# Tuning a minibinder against a Meloidogyne expansin-like protein

The target is an expansin-like EG45 domain-containing protein from Meloidogyne, the root-knot nematodes. The sequence used here may represent just one domain.

Target sequence: MCLSEENASGVVDSYLDTPRDGIFTFYGIGGEGACGIDTASASIPGMSAAASYVLFDSNAKWIPSCFEDKHVVRNDKICINKCVKIEYKGKTLTVPINNECPGCPVNHVDLSRKAFDWLEPLDGVVGRATSSTIIFFIFKKIFLDATITYIKC

The binder is a 69-residue miniprotein that meets it with two helices.

Starting binder: MREKNEEFKEEFFKRLERKYKKPFEEFLEEFKKRKKNLDEEALLEAAIEFVEKKKGEMFKDYYEFRRER

This is the structural model for those sequences.
Amino acid sequence: MCLSEENASGVVDSYLDTPRDGIFTFYGIGGEGACGIDTASASIPGMSAAASYVLFDSNAKWIPSCFEDKHVVRNDKICINKCVKIEYKGKTLTVPINNECPGCPVNHVDLSRKAFDWLEPLDGVVGRATSSTIIFFIFKKIFLDATITYIKC
Amino acid sequence: MREKNEEFKEEFFKRLERKYKKPFEEFLEEFKKRKKNLDEEALLEAAIEFVEKKKGEMFKDYYEFRRER
């Protein structure tokens, strides 16, 4: 029993291909995520996104995958061949969606650490911060304005 | 338009500073117990770990502040 978007639950088509003025944030290293698909299996190694909870079907079923080990995956349209494109300061990055951000409205995406660092390196504060100032430099880097577009990969 | 966005961000960052300065100092004291040397790389990791632990609360802070402006 393989994943097929035709048989998956959820509604995402109306959100696709519409550029949105929004933000991106970062999260730490995640495992399989809300889709059951590991970030390491992404087409860009270690680069993935947690998309807004609005795009997920809370009633989606978990079914055996077509992977050899047949681990269960979420049969939700947002988890099947969906990406997010981020345009930020002249850079463009497109990453697969494999996770859910429960605190994110539709124009807010939560990126894997590696994807975030490609757009805005967090280590830029090294050599400029002390134990008393480091957190304030980081605060300035965690809610970044960007153009967010959901697309088919 | 851009001037308003920059003023919004500066005010928001000041609110984060007021709210999270002491909690971060407390977190850093606990973090030091796990690290022998608190060099700049370890400081960065501590700050990132703190933000990740407070992320849900900070998202709420951001959207509450945004609605009020």

The site on the target includes a greasy helical stretch carrying I134, I135, F136 and F139, with F143 in a loop beyond. Alongside lie strand residues T25, F26, Y27, H108 and D110, and a loop containing P105.

All structures here are computed, so every effect on binding is a prediction rather than a measurement. Each trial makes substitutions in the working design, the best binder so far, and is compared with it.

## Trial 1: K21E

Binder K21, in the first helix, rests against target F136. Swapping it for glutamate leaves the modelled interface about as good as before. E21 touches the same ring, which suggests that the contact depends little on charge. The working design keeps lysine.

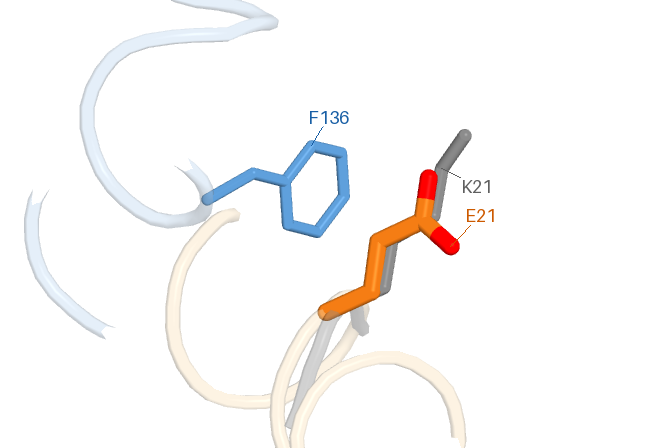
K21E beside target F136, with the old side chain in gray, the new one in orange and target residues in blue. Only one of the repeated predictions is pictured each time, with dashes for its possible hydrogen bonds; the discussion ignores those that don't recur across predictions.

## Trial 2: F59I

In the second helix, binder F59 lies against target T25, C101, G103, H108 and F143. With isoleucine there, the modelled interface holds level. I59 reaches only G103 and H108, so the full spread of the ring appears dispensable. The substitution is not kept.

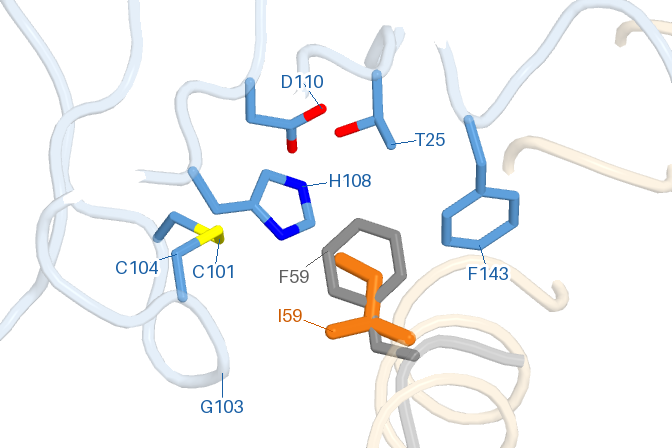
F59I among target T25, C101, G103, H108 and F143.

## Trial 3: F24I and Y62D

Binder F24 covers target I134 and I135, while binder Y62 meets target I23 and F143. The modelled interface deteriorates sharply, and both substitutions are dropped.

The binder shifts its pose, I24 now lies against target I135, F136 and F139, and D62 makes no lasting contact. Replacing a ring with a short, charged side chain beside nonpolar residues is a plausible cost, but either substitution could be responsible.

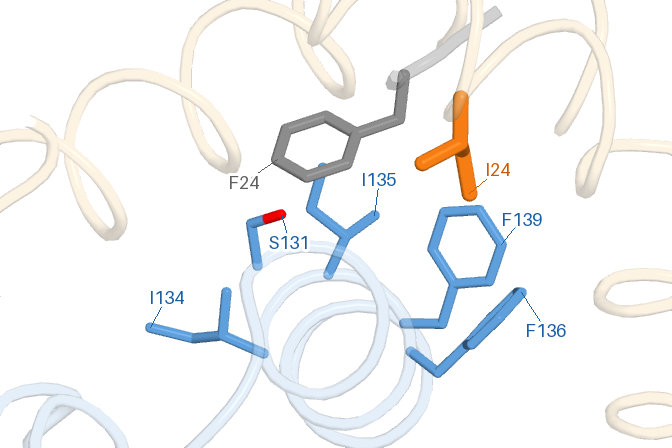
F24I near target I134, I135, F136 and F139.

## Trial 4: F13Y and E40P

Binder F13 sits against target F139 and K140. Binder E40 touches target V126 and hydrogen-bonds to the backbone of G127. Here the modelled interface improves, and both substitutions enter the working design.

Y13 keeps the same partners. P40 gives up the hydrogen bond and only grazes V126, which binder L44 now contacts. Proline may settle the beginning of the second helix, or tyrosine's hydroxyl may suit the polar edge near K140. Their contributions cannot be separated.

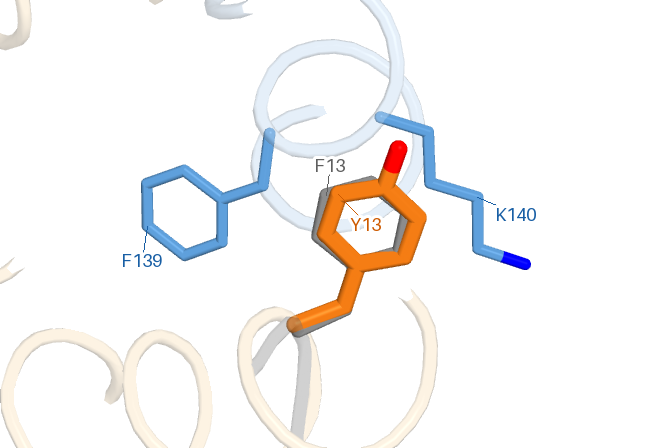
F13Y beside target F139 and K140.

## Trial 5: F12Y and K21L

Binder F12 leans on target F143, and binder K21 on target F136. The pair makes little difference to the modelled interface and is set aside. Y12 and L21 each keep the original partner. Position 12 seems able to take another aromatic ring, while position 21 again looks undemanding.

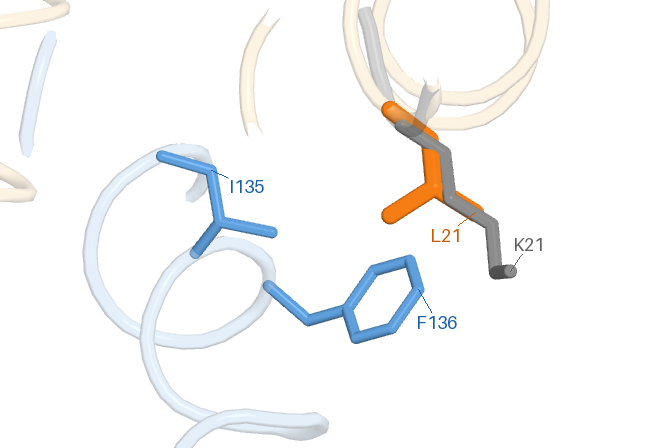
K21L near target I135 and F136.

## Trial 6: E17V and Y63S

Binder E17 touches target F136. Binder Y63 lies against target P105 and H108 and hydrogen-bonds to the latter. With these substitutions the modelled interface deteriorates, so neither is retained.

V17 contacts both F136 and F139, but S63 loses hold of the target. Serine is probably too short to replace tyrosine there, although valine, a poor helix former, may share the blame.

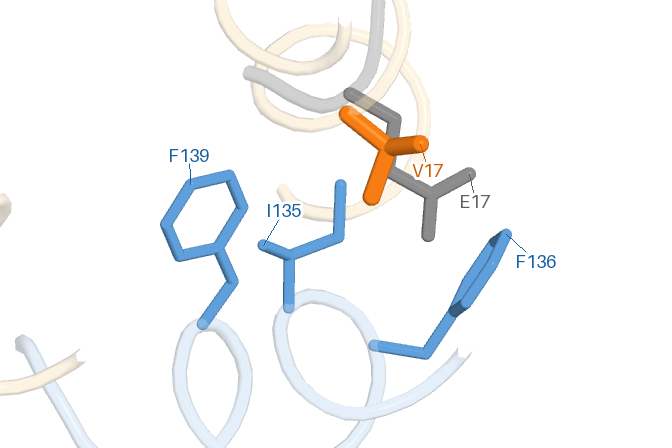
E17V near target I135, F136 and F139.

## Trial 7: E17M and F24L

Binder E17 starts against target F136, and binder F24 against target S132, I134 and I135. The modelled interface is essentially unchanged. Both M17 and L24 settle on I135 and F139, suggesting that this greasy helix accepts more than one arrangement of nonpolar side chains. The working design stays as it is.

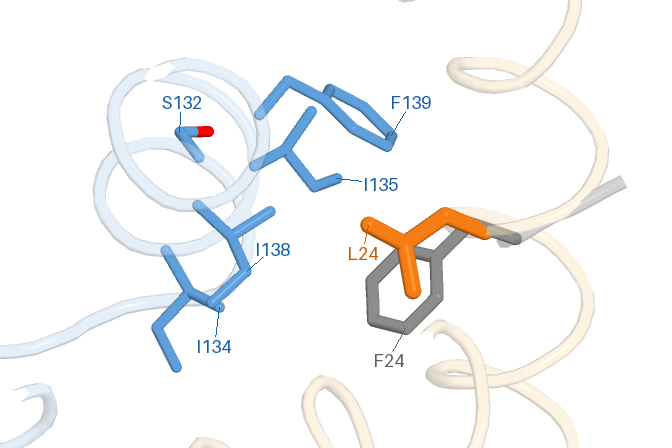
F24L near target S132, I134, I135 and F139.

## Trial 8: A47T

Binder A47 only brushes target I134, I135 and I138. Threonine neither improves nor harms the modelled interface appreciably. T47 makes fuller contact with those isoleucines, but placing a hydroxyl in nonpolar surroundings may offset the closer fit. Alanine remains.

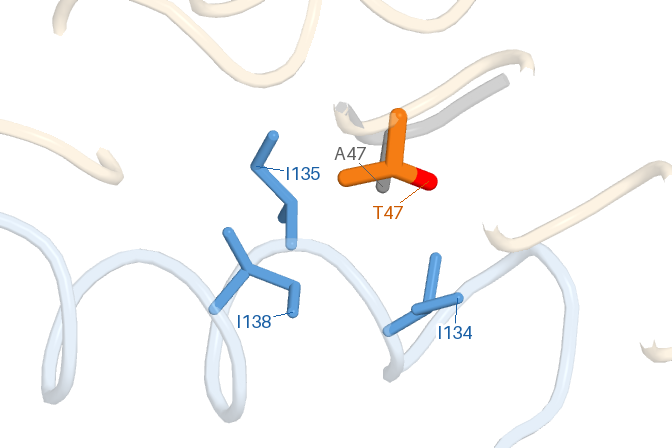
A47T beside target I134, I135 and I138.

## Trial 9: K55I

Binder K55 contacts target Y27, hydrogen-bonds to the backbone of F26 and forms a salt bridge with D110. After the substitution, the modelled interface fares about the same. I55 loses these interactions and merely skims target F26 and I142. The salt bridge therefore appears optional, perhaps because water competes for such charges. K55I is not adopted.

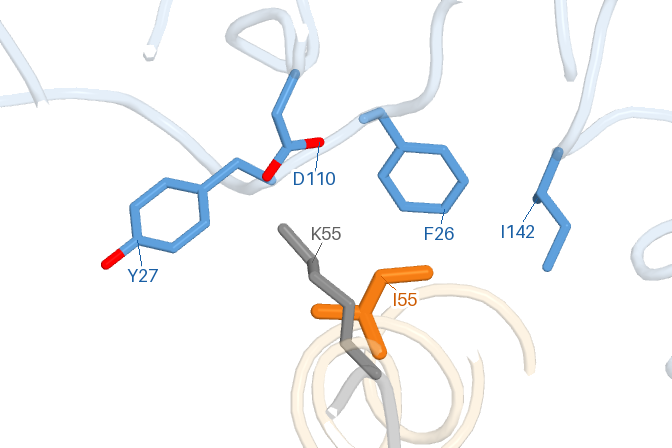
K55I near target F26, Y27, D110 and I142.

## Trial 10: K9N and Y63H

Binder K9 forms a salt bridge with target D145, while binder Y63 engages target P105 and H108. The modelled interface holds steady, and the working design is unchanged.

N9 hydrogen-bonds to D145, and H63 preserves tyrosine's contacts, including the hydrogen bond to H108. Histidine likely substitutes well because it too combines a flat ring with a polar group.

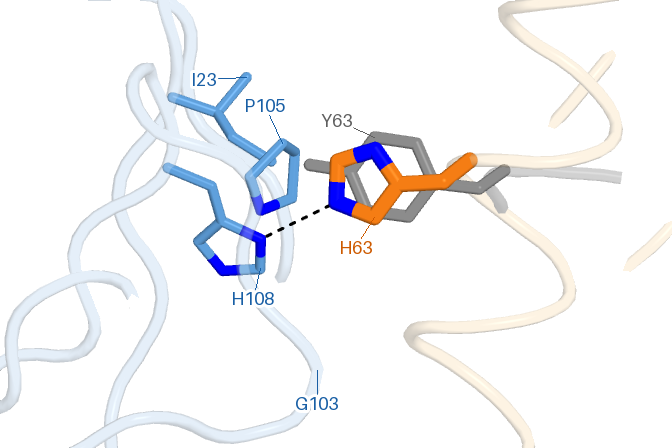
Y63H near target I23, G103, P105 and H108.

## Trial 11: F8E

Binder F8, in the first helix, has no persistent contact with the target. Glutamate improves the modelled interface and joins the working design.

E8 does not engage the target either. Elsewhere, binder A47 gains contact with target I134, while binder F24 and L28 leave target S132. These small shifts do not explain the gain, which may come from a charged side chain suiting this part of the binder better.

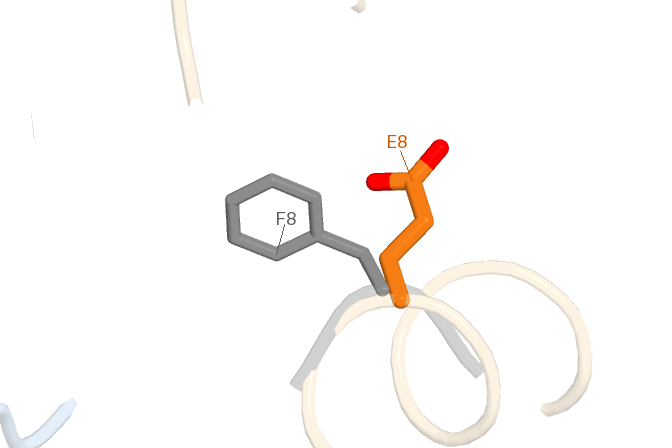
F8E, with no target residue close enough to be drawn.

## Trial 12: L43I

Binder L43 rests on target T130, S131 and I134. No clear change in the modelled interface follows. I43 keeps S131 and I134 but loses T130, so a similarly sized nonpolar side chain seems sufficient. Leucine stays.

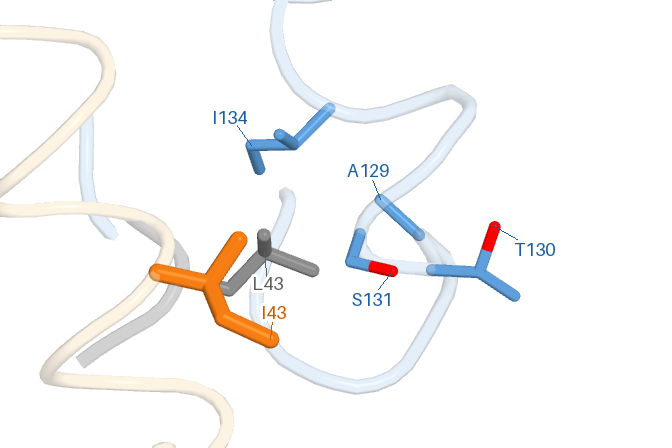
L43I near target T130, S131 and I134.

## Trial 13: Y63L

Binder Y63 sits against target P105 and H108, with its hydrogen bond to H108. Leucine makes the modelled interface deteriorate severely and is rejected.

L63 has no stable target contact, and binder F59 loses target T25 and C101. This single substitution shows that position 63 matters in the predictions. Since histidine was tolerated, the likely need is a ring that can hydrogen-bond, which nonpolar bulk cannot supply.

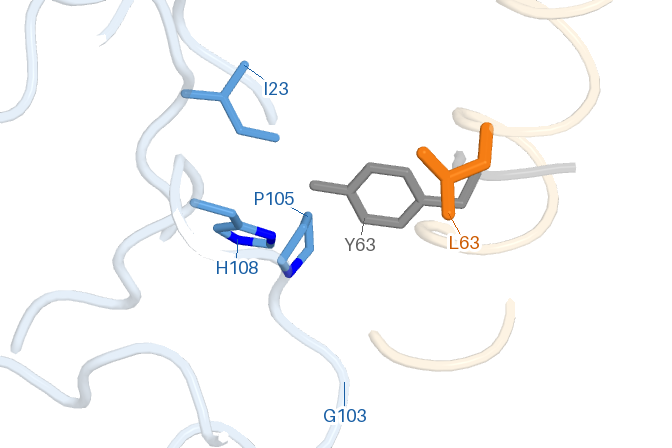
Y63L near target I23, G103, P105 and H108.

## Trial 14: F12I and K55F

Binder F12 contacts target F143, and binder K55 meets target Y27 and D110. A large deterioration of the modelled interface follows, and the pair is discarded.

I12 no longer reaches the target, while F55 lies against F26 and Y27 without a salt bridge. K55I lost that bridge harmlessly, so the missing ring at 12 or the added bulk at 55 is a likelier cause.

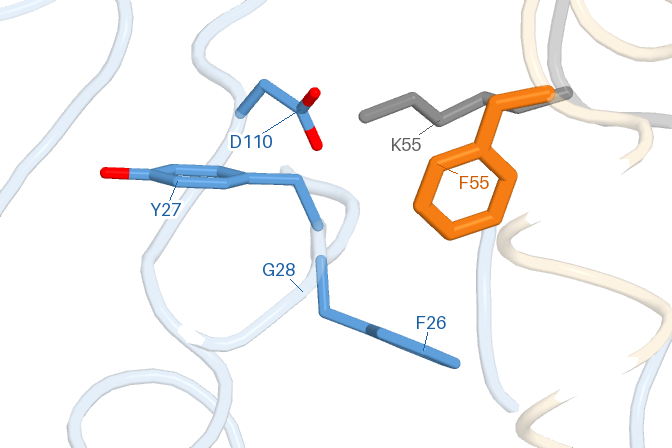
K55F near target F26, Y27, G28 and D110.

## Trial 15: E17H

Binder E17 touches target F136. With histidine in its place, the modelled interface improves, and the working design takes up the substitution.

H17 contacts both F136 and F139. Binder Y13 and K14 also gain F136 as K21 leaves it, and binder E10 forms a salt bridge with target K140. Valine and methionine reached F139 too, in paired trials that brought no gain, so histidine's advantage may lie in how its ring fits these aromatic neighbours.

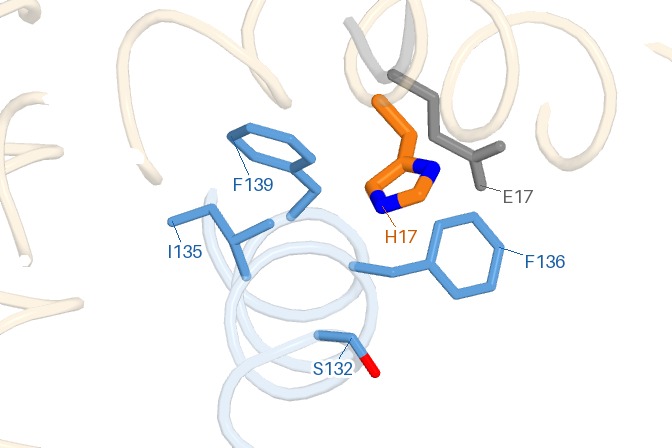
E17H near target I135, F136 and F139.

## Trial 16: K55F and Y63M

Binder K55 meets target Y27 and D110, while binder Y63 holds target P105 and H108. The modelled interface deteriorates markedly, and neither substitution is carried forward.

F55 finds target T25, Y27 and F143, but M63 falls out of contact, as serine and leucine did. That loss could account for the result, though F55 has now appeared twice in much poorer designs and may contribute.

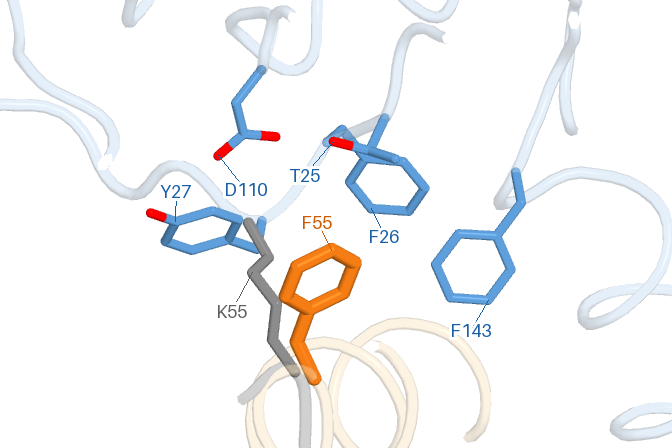
K55F near target T25, Y27, D110 and F143.

## Trial 17: A47S and V51L

Binder A47 touches target I134, and binder V51, a helical turn away, contacts target F26 and I142. Together the substitutions cause a steep deterioration of the modelled interface, so the originals stay.

S47 makes only glancing contact, while L51 trades F26 for I138 and F139, keeping I142. Binder Y13 and K14 lose target F136, and H17 loses F139. Because threonine was tolerated at 47, the larger leucine is the stronger suspect, possibly disturbing the first helix's fit, but it was not tested alone.

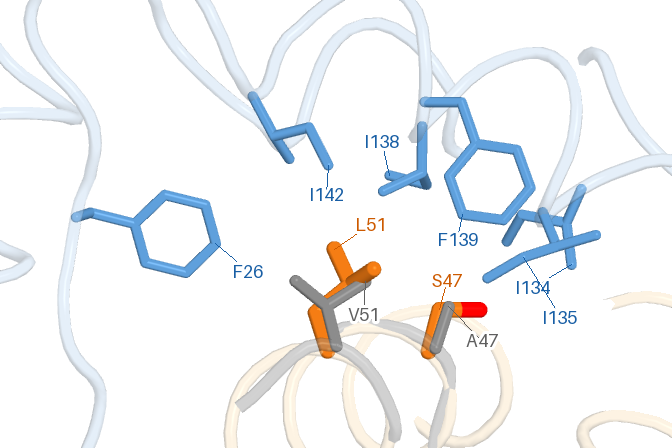
V51L and A47S among target F26, I134, I138, F139 and I142.

## Trial 18: F12M and P40L

Binder F12 rests on target F143, and binder P40 on target V126. Once they are replaced, the modelled interface deteriorates heavily, and the pair is left out.

L40 still touches V126, but M12 loses the target, and binder Y13, K14 and H17 shed the same contacts as in the previous trial. The echo of F12I suggests that position 12 needs a ring, although removing proline could also matter.

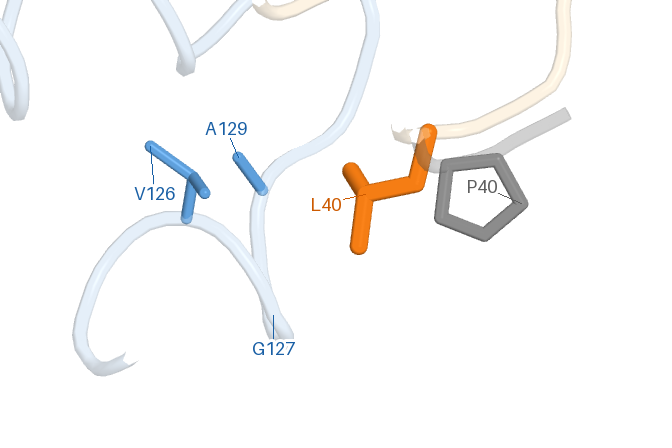
P40L near target V126, G127 and A129.

## Trial 19: F59M

Binder F59 contacts target T25, G103, H108 and F143. The modelled interface deteriorates with methionine, so phenylalanine is retained.

M59 loses T25 but keeps the other partners. Isoleucine covered less of this patch without penalty in an earlier background, so contacts alone do not explain the result. Methionine's flexibility may be the cost.

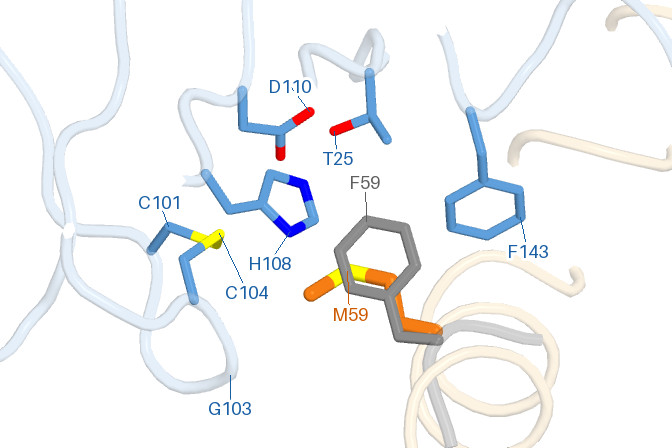
F59M among target T25, G103, H108 and F143.

## The final design

The best design is the one from trial 15, carrying F8E, F13Y, E17H and E40P. Its modelled interface is greatly improved over the start and is predicted with confidence.

Final binder: MREKNEEEKEEFYKRLHRKYKKPFEEFLEEFKKRKKNLDPEALLEAAIEFVEKKKGEMFKDYYEFRRER

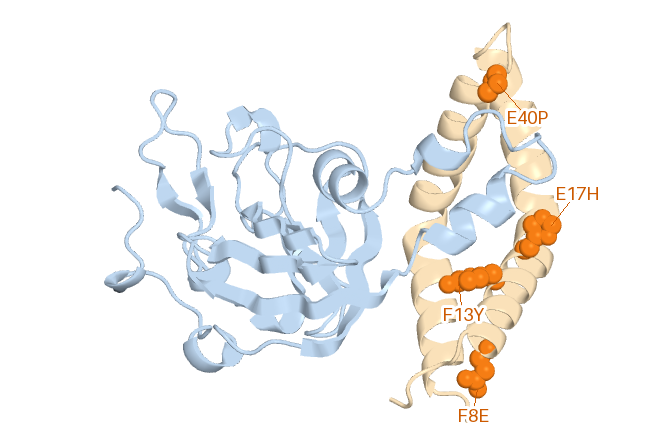
The final complex, with the target in pale blue, the binder in pale orange and side chains that differ from the start as orange spheres.

## What this target wants

The predictions favor a largely nonpolar face with well-placed rings. The clearest requirement is at binder position 63, where tyrosine or histidine can lie against target P105 and hydrogen-bond to H108. Serine, leucine and methionine all lose that contact and are best avoided.

On the binder's first helix, histidine is favored at 17, facing target F136 and F139. Paired trials also point to an aromatic residue at 12, against target F143, and support Y13 together with P40. Away from the target, glutamate is preferred to phenylalanine at 8.

Binder L43, L44, A47, I48 and V51 form the second helix's nonpolar contact strip, though L44 and I48 were never varied. Position 59 takes phenylalanine or isoleucine better than methionine. Leucine at 51, phenylalanine at 55 and aspartate at 62 deserve caution, although each appeared only alongside another substitution. The charges at binder positions 9, 21 and 55 look negotiable, so the predictions favor protecting the ring contacts ahead of the salt bridges.